User: How can a small helical binder grip a surface where acidic side chains lie right beside exposed hydrophobic ones? The target is a DUF2247 family protein from Carnobacterium, and the binder is a 64-residue minibinder.

Target sequence: MKLKNVKLTNIRYNWSTIYVGIEEGYFDETVLTDYAIELMEKGEDSDFINELAWGISKDELPEVMLNIKISYLPEIDETKFEWSFENEKLRYVYLSNLKNESKDNQELLNGITQFYDNHNYPEDMIPFINYMPQDSPSNENDMLKKFNEFLKIEKEKLLG

Starting binder: NLLDIDYSGLSDDEKEALKKVLTKMQKELDKLQKAVKASGGSPAIAQAIFDMMITIAKAPRMLD

Co-folded model of the target and the binder:
Amino acid sequence: MKLKNVKLTNIRYNWSTIYVGIEEGYFDETVLTDYAIELMEKGEDSDFINELAWGISKDELPEVMLNIKISYLPEIDETKFEWSFENEKLRYVYLSNLKNESKDNQELLNGITQFYDNHNYPEDMIPFINYMPQDSPSNENDMLKKFNEFLKIEKEKLLG
Amino acid sequence: NLLDIDYSGLSDDEKEALKKVLTKMQKELDKLQKAVKASGGSPAIAQAIFDMMITIAKAPRMLD
């Protein structure tokens, strides 16, 4: 996923979103260059930001992540709630892009199931996972209705 | 404007050479801006250099 995918959703993002997104595997290092350019466009002029805008290598990423944490996120280790909020935001962004990019309902449901399998089996996604037992008979349309309601609820939490 | 140029006619080798030139320009613009600020130079000149740094940073994205 790229920074442009987050921008398409109109969901707010900051250093917390970028940091958590890299650590949770939503972004690669190129998100830092894209975000640094955006910050420069907003008037941020520092050696650190300007250097990120030039591009960084994978070898530089651990040091850059430490500097982001120290400089912009000093309390990130003190609050589990902030991490969970950013992780749910990134999930919403990913699944919203998946919905818009999927050609049909089967491709969408398969992509949702792949996300579930790759992201430690989130309990709140079970109602629309096609291989999971359901409390009542469920079809493709019923799972998609549950998924769309899930996205609506998640978006409302993010807008707050 | 570098962002309005059509780069689709360049080979992969030409695109790579252009990216290297743009990175070198970025570093030289950063040095120039610092020199202007340190000399007590015009804030308008320092801002113009910063705006060029933004444009040069964005141009490699158009080669991808």

Advisor: It has to bury the greasy groups while compensating any charges it takes out of water. Every structure and outcome here reflects a computed view of the interface, not a laboratory measurement. Each step is compared with the parent, the best design so far.

User: Binder Met53, in helix 2, touches target Asn50, while binder Lys58 lies against target Ile37 and pairs with Glu41. Say whether M53V/K58Y raises predicted binding.

Advisor: It doesn't; it lowers it sharply, and no reliable pose emerges. Losing the salt bridge may matter, as may valine's poor fit to helices, but the two replacements can't be separated.

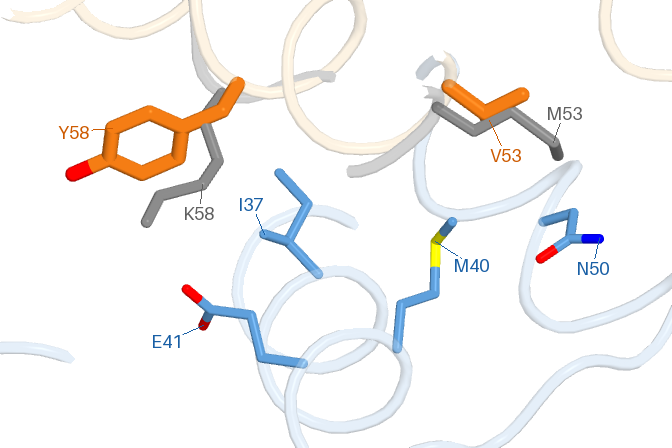
M53V/K58Y on the parent's pose near target Ile37, Met40, Glu41 and Asn50, with old side chains gray, new ones orange and target residues blue. The close-ups each come from a single predicted structure, whose polar contacts are dashed; the discussion ignores those that don't recur across predictions.

User: Binder Asp30 touches target Trp54 and sits near Asp47; binder Lys34 and Arg61 pair with target Asp47 and Asp34, respectively. Is predicted binding preserved in D30E/K34E/R61L?

Advisor: No, it's reduced, and the binder's placement becomes uncertain. Removing both cations while adding a carboxylate probably suits this acidic surface poorly.

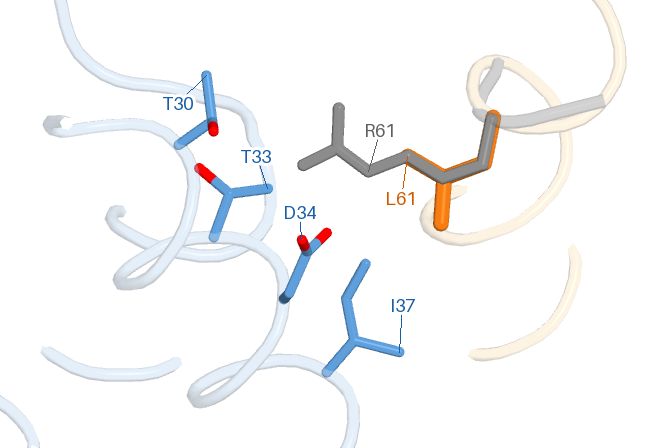
R61L on the parent's pose, near target Thr30, Thr33, Asp34 and Ile37.

User: In binder helix 1, Met25 has no steady contact, and Asp30 faces the like charge of target Asp47. Would M25E/D30Y be expected to raise or lower binding?

Advisor: Raise it, most likely, so this becomes the parent. Tyr30 hydrogen-bonds to target Asp47 and rests against Asn50 and Trp54, although binder Gln33 and Met53 lose contacts. Glu25 finds no steady partner, so trading repulsion for aromatic packing at 30 is the likelier explanation, though it isn't isolated.

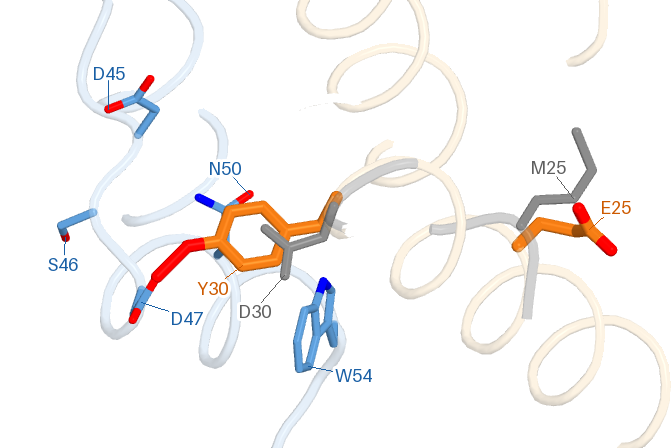
M25E/D30Y with target Asp45, Asp47, Asn50 and Trp54.

User: Binder Gln26, a turn away in helix 1, leans on target Trp54. Would Q26Y bind better or worse than the parent?

Advisor: Better, by prediction, and it is carried forward. Tyr26 keeps target Trp54, reaches Met40 and Asn50, and hydrogen-bonds to the Asn50 backbone. Binder Tyr30 and Gln33 also gain hydrogen bonds to target Glu51 and Asp45. The larger ring plausibly covers more exposed surface.

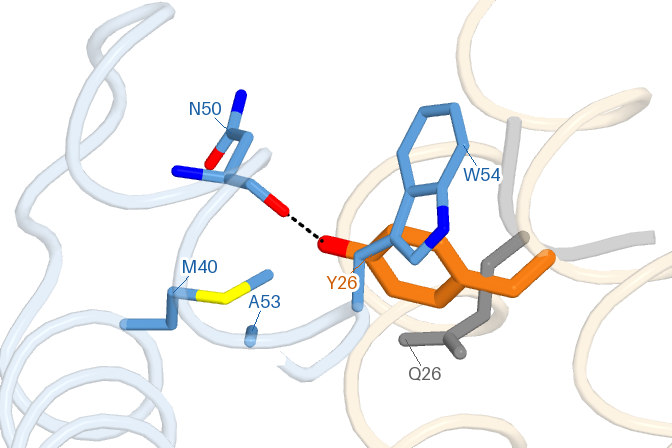
Q26Y with target Met40, Asn50, Ala53 and Trp54.

User: Y26Q/Q33K/P60K removes that ring and changes binder Gln33, hydrogen-bonded to target Asp45, and binder Pro60, which lacks a steady contact. Say whether it raises predicted binding.

Advisor: It does, and all three enter the parent. Lys33 forms a salt bridge with target Asp45, and Lys60 hydrogen-bonds to the target's Trp54 backbone. Gln26 touches that tryptophan and bonds to the target's Ala53 backbone. Added positive charge and a proline-free helix 2 may outweigh losing the ring.

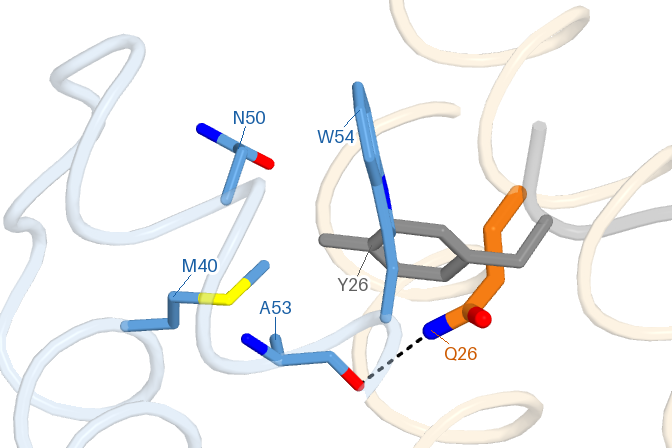
Y26Q with target Met40, Asn50, Ala53 and Trp54.

User: Binder Ile54, in helix 2, sits against target Met40 and Glu41. Is predicted binding preserved in I54D?

Advisor: No, it's greatly reduced, with no dependable pose. Aspartate probably costs twice, removing hydrophobic cover from the methionine and placing a negative charge beside the glutamate.

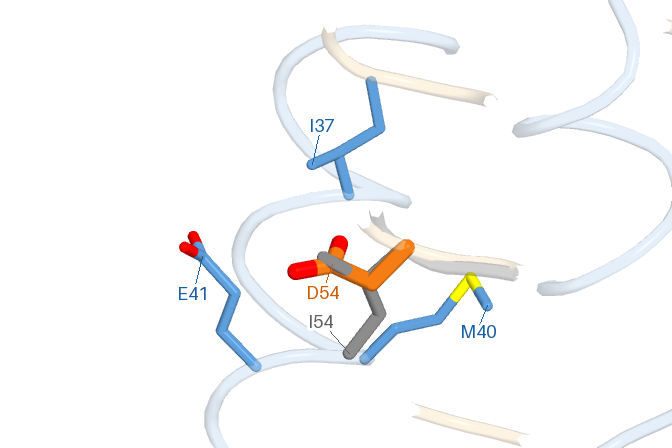
I54D on the parent's pose, near target Ile37, Met40 and Glu41.

User: Binder Lys27, in helix 1, lies along target Trp54. Relative to the parent, would K27Y be expected to raise or lower binding?

Advisor: Lower it, most likely. Tyr27 still touches the tryptophan, while binder Ala57 gains contact with target Ala53 and binder Tyr30 loses its bond to the target's Asp47 backbone. These shifts don't clearly explain the decline.

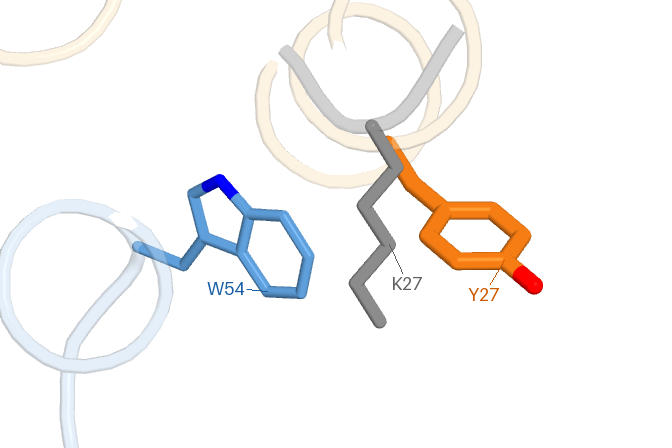
K27Y with target Trp54.

User: Binder Tyr30 contacts target Asp45, Asp47, Asn50 and Trp54, and binder Ala57 touches target Ile37. Would Y30K/A57G bind better or worse?

Advisor: Much worse, in the prediction. The binder adopts a different pose, with Lys30 against target Pro133 and paired with Asp135, and Gly57 just grazing target Tyr131. Losing the ring and loosening helix 2 with glycine could both undermine the original fit.

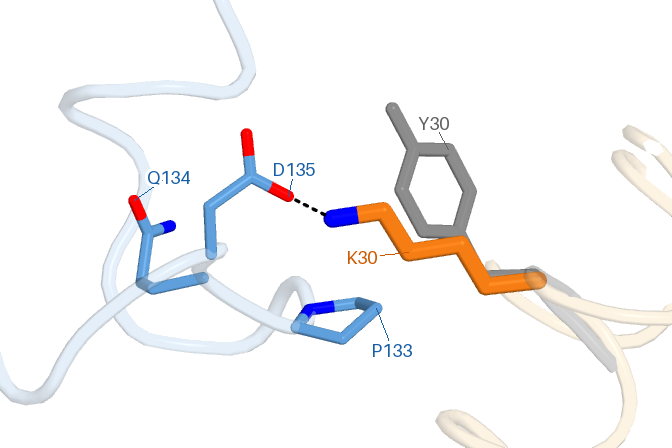
Y30K near target Pro133, Gln134 and Asp135, with the parent laid onto the variant's pose.

User: Binder Lys27 touches target Trp54, and binder Phe50 covers target Met40, Gly43 and Asp45. Say whether K27D/F50Y raises predicted binding.

Advisor: It doesn't; it lowers it steeply. Tyr50 adds hydrogen bonds to target Asn50 and the Glu44 backbone, but Asp27 hardly reaches the tryptophan, and binder Gln26 and Tyr30 lose bonds to the target backbone. The new bonds apparently fail to offset a looser hold by helix 1, though either replacement could be responsible.

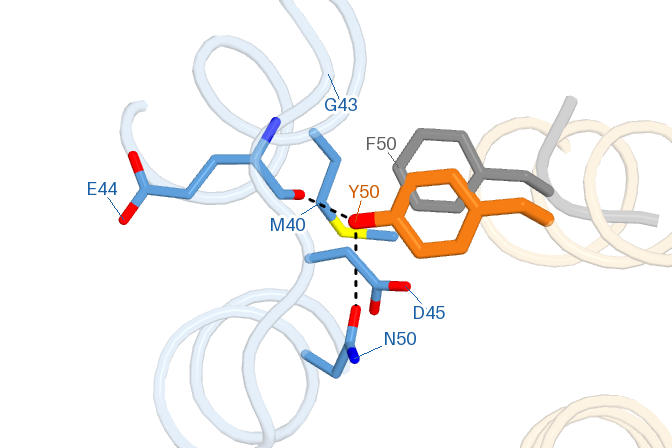
F50Y with target Met40, Gly43, Glu44, Asp45 and Asn50.

User: Binder Lys34, in helix 1, forms a salt bridge with target Asp47. Is predicted binding preserved in K34P?

Advisor: No, it falls heavily, and the binder has no convincing placement. Proline removes the charge and lacks the backbone NH that a helix uses, so it may damage both contact and fold.

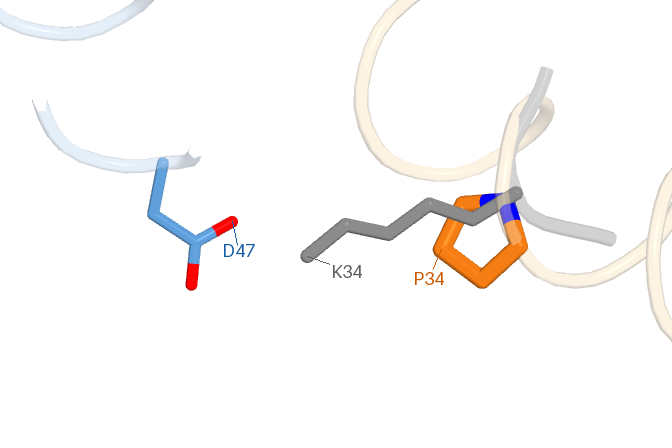
K34P on the parent's pose, near target Asp47.

User: Binder Phe50 covers target Met40 and the adjoining loop; binder Lys58 meets target Ile37 and Glu41. Would F50Y/K58Q be expected to raise or lower binding?

Advisor: Lower it, most likely by a lot, with no trustworthy pose. Glutamine cannot keep the salt bridge, and the added hydroxyl may be costly to bury. Both Tyr50 variants fare badly, but each carries another replacement.

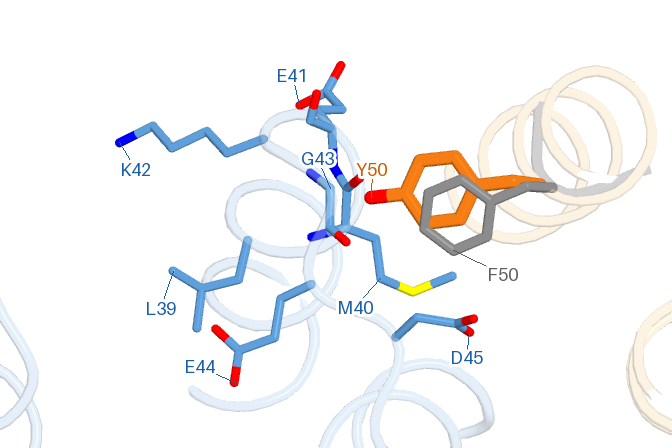
F50Y on the parent's pose, near target Leu39 through Asp45.

User: Binder Met53 now rests on target Met40. Would M53Q bind better or worse than the parent?

Advisor: Better, as modelled, and it becomes the parent. Gln53 hydrogen-bonds to target Asn50, while binder Tyr30 gives up its bond to the target's Asp47 backbone. An amide can both donate and accept hydrogen bonds, which probably suits the neighboring asparagine.

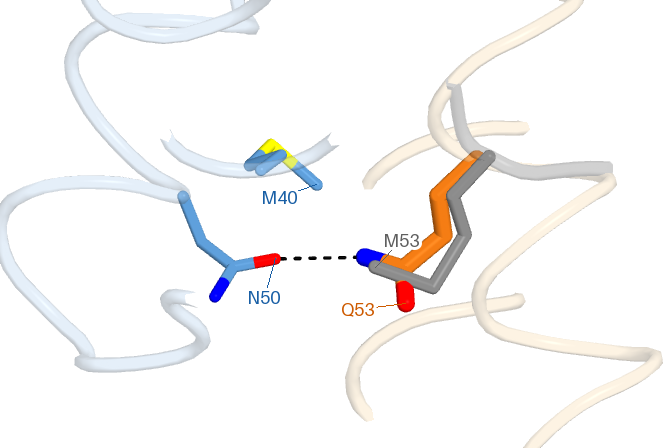
M53Q with target Met40 and Asn50.

User: Binder Lys58 lies against target Ile37 and Glu41, pairing with the latter. Say whether K58R raises predicted binding.

Advisor: It doesn't; binding is about flat, so lysine stays. Arg58 keeps the isoleucine contact and the salt bridge, suggesting that either long cation serves.

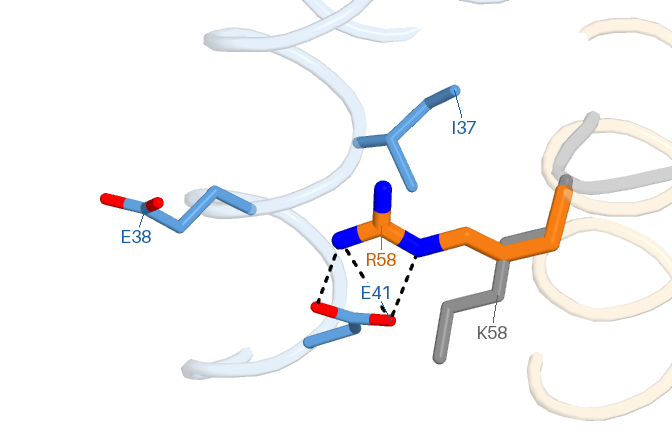
K58R with target Ile37, Glu38 and Glu41.

User: Binder Tyr30 meets target Asp47, Asn50 and Trp54. Binder Ala57 and Lys58 share target Ile37, and the lysine pairs with Glu41. Is predicted binding preserved in Y30N/A57F/K58Y?

Advisor: No, it's far weaker, and no pose is well supported. Lost aromatic packing, crowding at 57 and a missing salt bridge could each contribute.

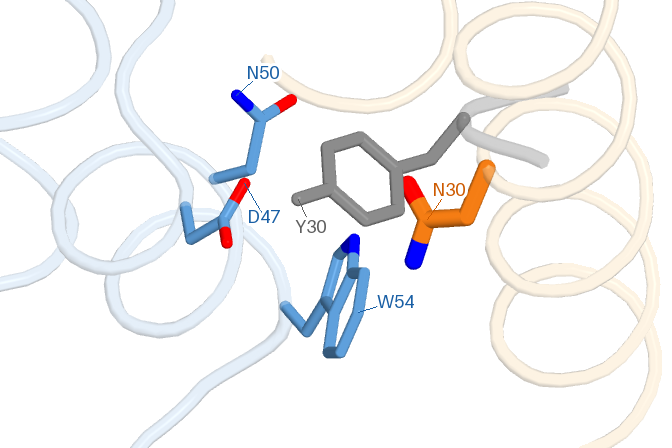
Y30N on the parent's pose, near target Asp47, Asn50 and Trp54.

User: Binder Lys27 touches target Trp54, and binder Ile54 touches target Met40 and Glu41. Would K27N/I54L be expected to raise or lower binding?

Advisor: Lower it, and substantially. Leu54 keeps the same partners, but Asn27 only brushes the tryptophan, and binder Gln26 and Tyr30 lose hydrogen bonds to target Ala53 and Asp47. A shorter side chain at 27 may unsettle helix 1, though leucine could share the blame.

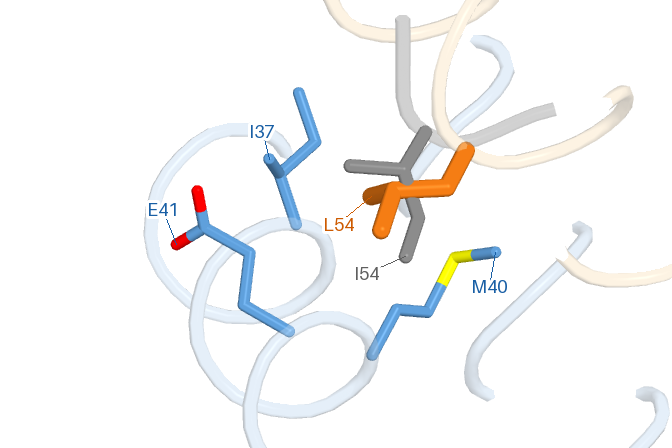
I54L with target Ile37, Met40 and Glu41.

User: Binder Gln53 bonds to target Asn50, next to binder Ile54 on target Met40 and Glu41. Would Q53V/I54L bind better or worse?

Advisor: Worse than the parent, by prediction. Leu54 again keeps its contacts, while Val53 scarcely reaches target Met40 and Asn50. The lost hydrogen bond is a plausible cause, but leucine's own effect remains unresolved.

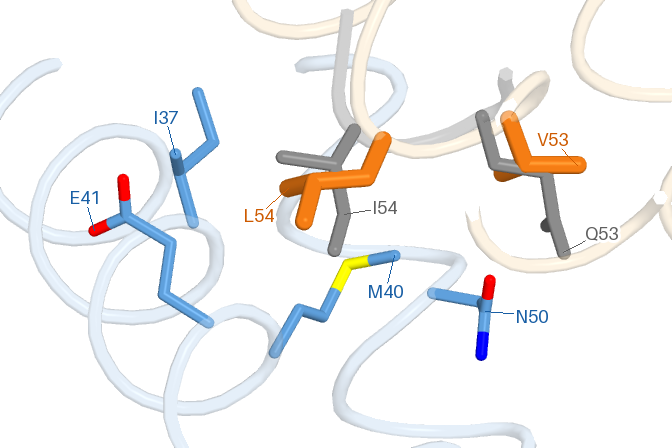
Q53V/I54L with target Ile37, Met40, Glu41 and Asn50.

User: Binder Lys60, in helix 2, hydrogen-bonds to the target's Trp54 backbone. Say whether K60E raises predicted binding.

Advisor: It doesn't; it lowers it drastically, leaving no reliable pose. Glutamate cannot donate to a backbone carbonyl. The starting design docks with proline there, however, so repulsion from the acidic target probably matters too.

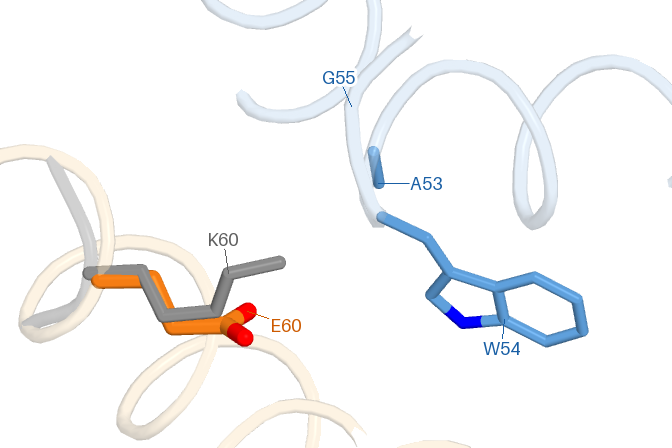
K60E on the parent's pose, near target Ala53, Trp54 and Gly55.

User: Binder Arg61, near the end of helix 2, touches target Thr33 and pairs with Asp34. Is predicted binding preserved in R61M?

Advisor: No, it's reduced. Met61 settles against target Asp34 and Ile37, but neutral packing seems a poor substitute for the salt bridge.

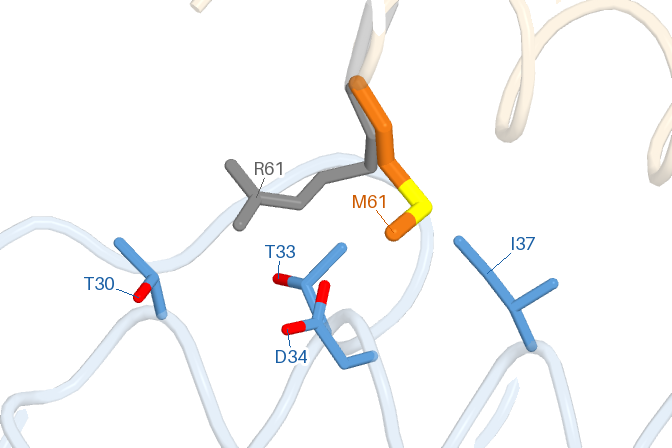
R61M with target Thr30, Thr33, Asp34 and Ile37.

User: Binder Tyr30 bonds to target Asp47 and lies against Asn50 and Trp54. Would Y30K alone be expected to raise or lower binding?

Advisor: Lower it, most likely. Lys30 pairs with target Glu51 and still touches Trp54, but binder Gln26 loses its bond to the target backbone, Lys27 its tryptophan contact and Lys34 its salt bridge. The ring may position its neighbors in a way a flexible cation cannot.

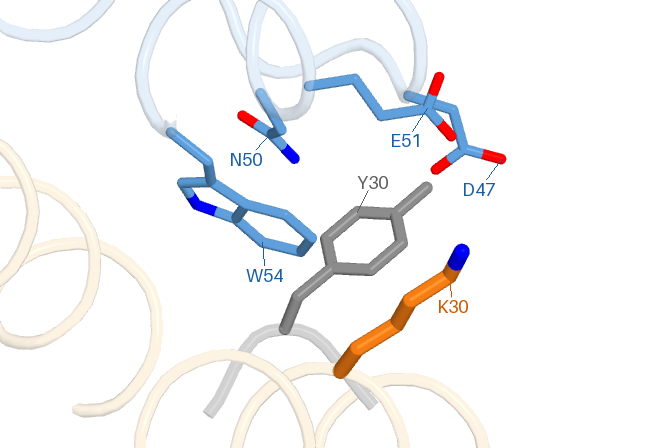
Y30K with target Asp47, Asn50, Glu51 and Trp54.

User: Which design comes out best overall?

Advisor: The one carrying M25E/D30Y/Q33K/M53Q/P60K. It is predicted to bind far better than the start, with a confidently modelled interface.

Final binder: NLLDIDYSGLSDDEKEALKKVLTKEQKELYKLKKAVKASGGSPAIAQAIFDMQITIAKAKRMLD

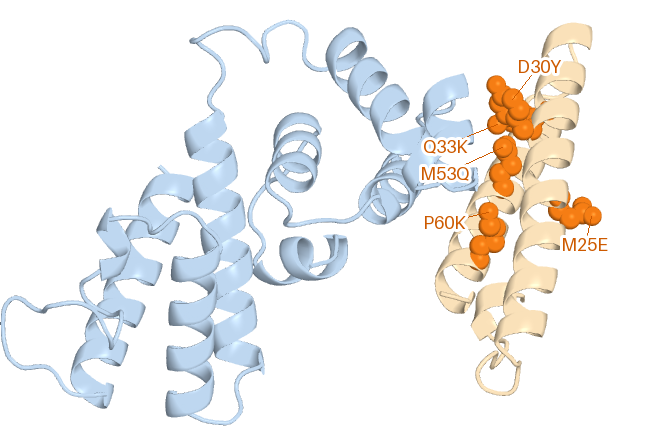
The final complex, with the target pale blue, the binder pale orange and side chains that differ from the start as orange spheres.

User: What does this target want from a binder?

Advisor: The predictions favor hydrophobic packing bordered by positive charge. On binder helix 1, they favor tyrosine at 30, with Gln26 and Lys27 joining it around target Trp54; tyrosine also suits 26. Binder Lys33 and Lys37 pair with target Asp45, and binder Lys34 with target Asp47.

On helix 2, binder Phe50, Ile54 and Ala57 cover the patch around target Met40 and Ile37, and glutamine at 53 meets target Asn50. Long cations at 58 and 61 reach target Glu41 and Asp34, while lysine at 60 bonds to the target backbone.

The predictions disfavor acids at binder positions 54 and 60, proline at 34, tyrosine at 27 and neutral methionine at 61. Positive charge also has to be well placed: at 30, they prefer a ring that packs and hydrogen-bonds to a lysine that makes a salt bridge.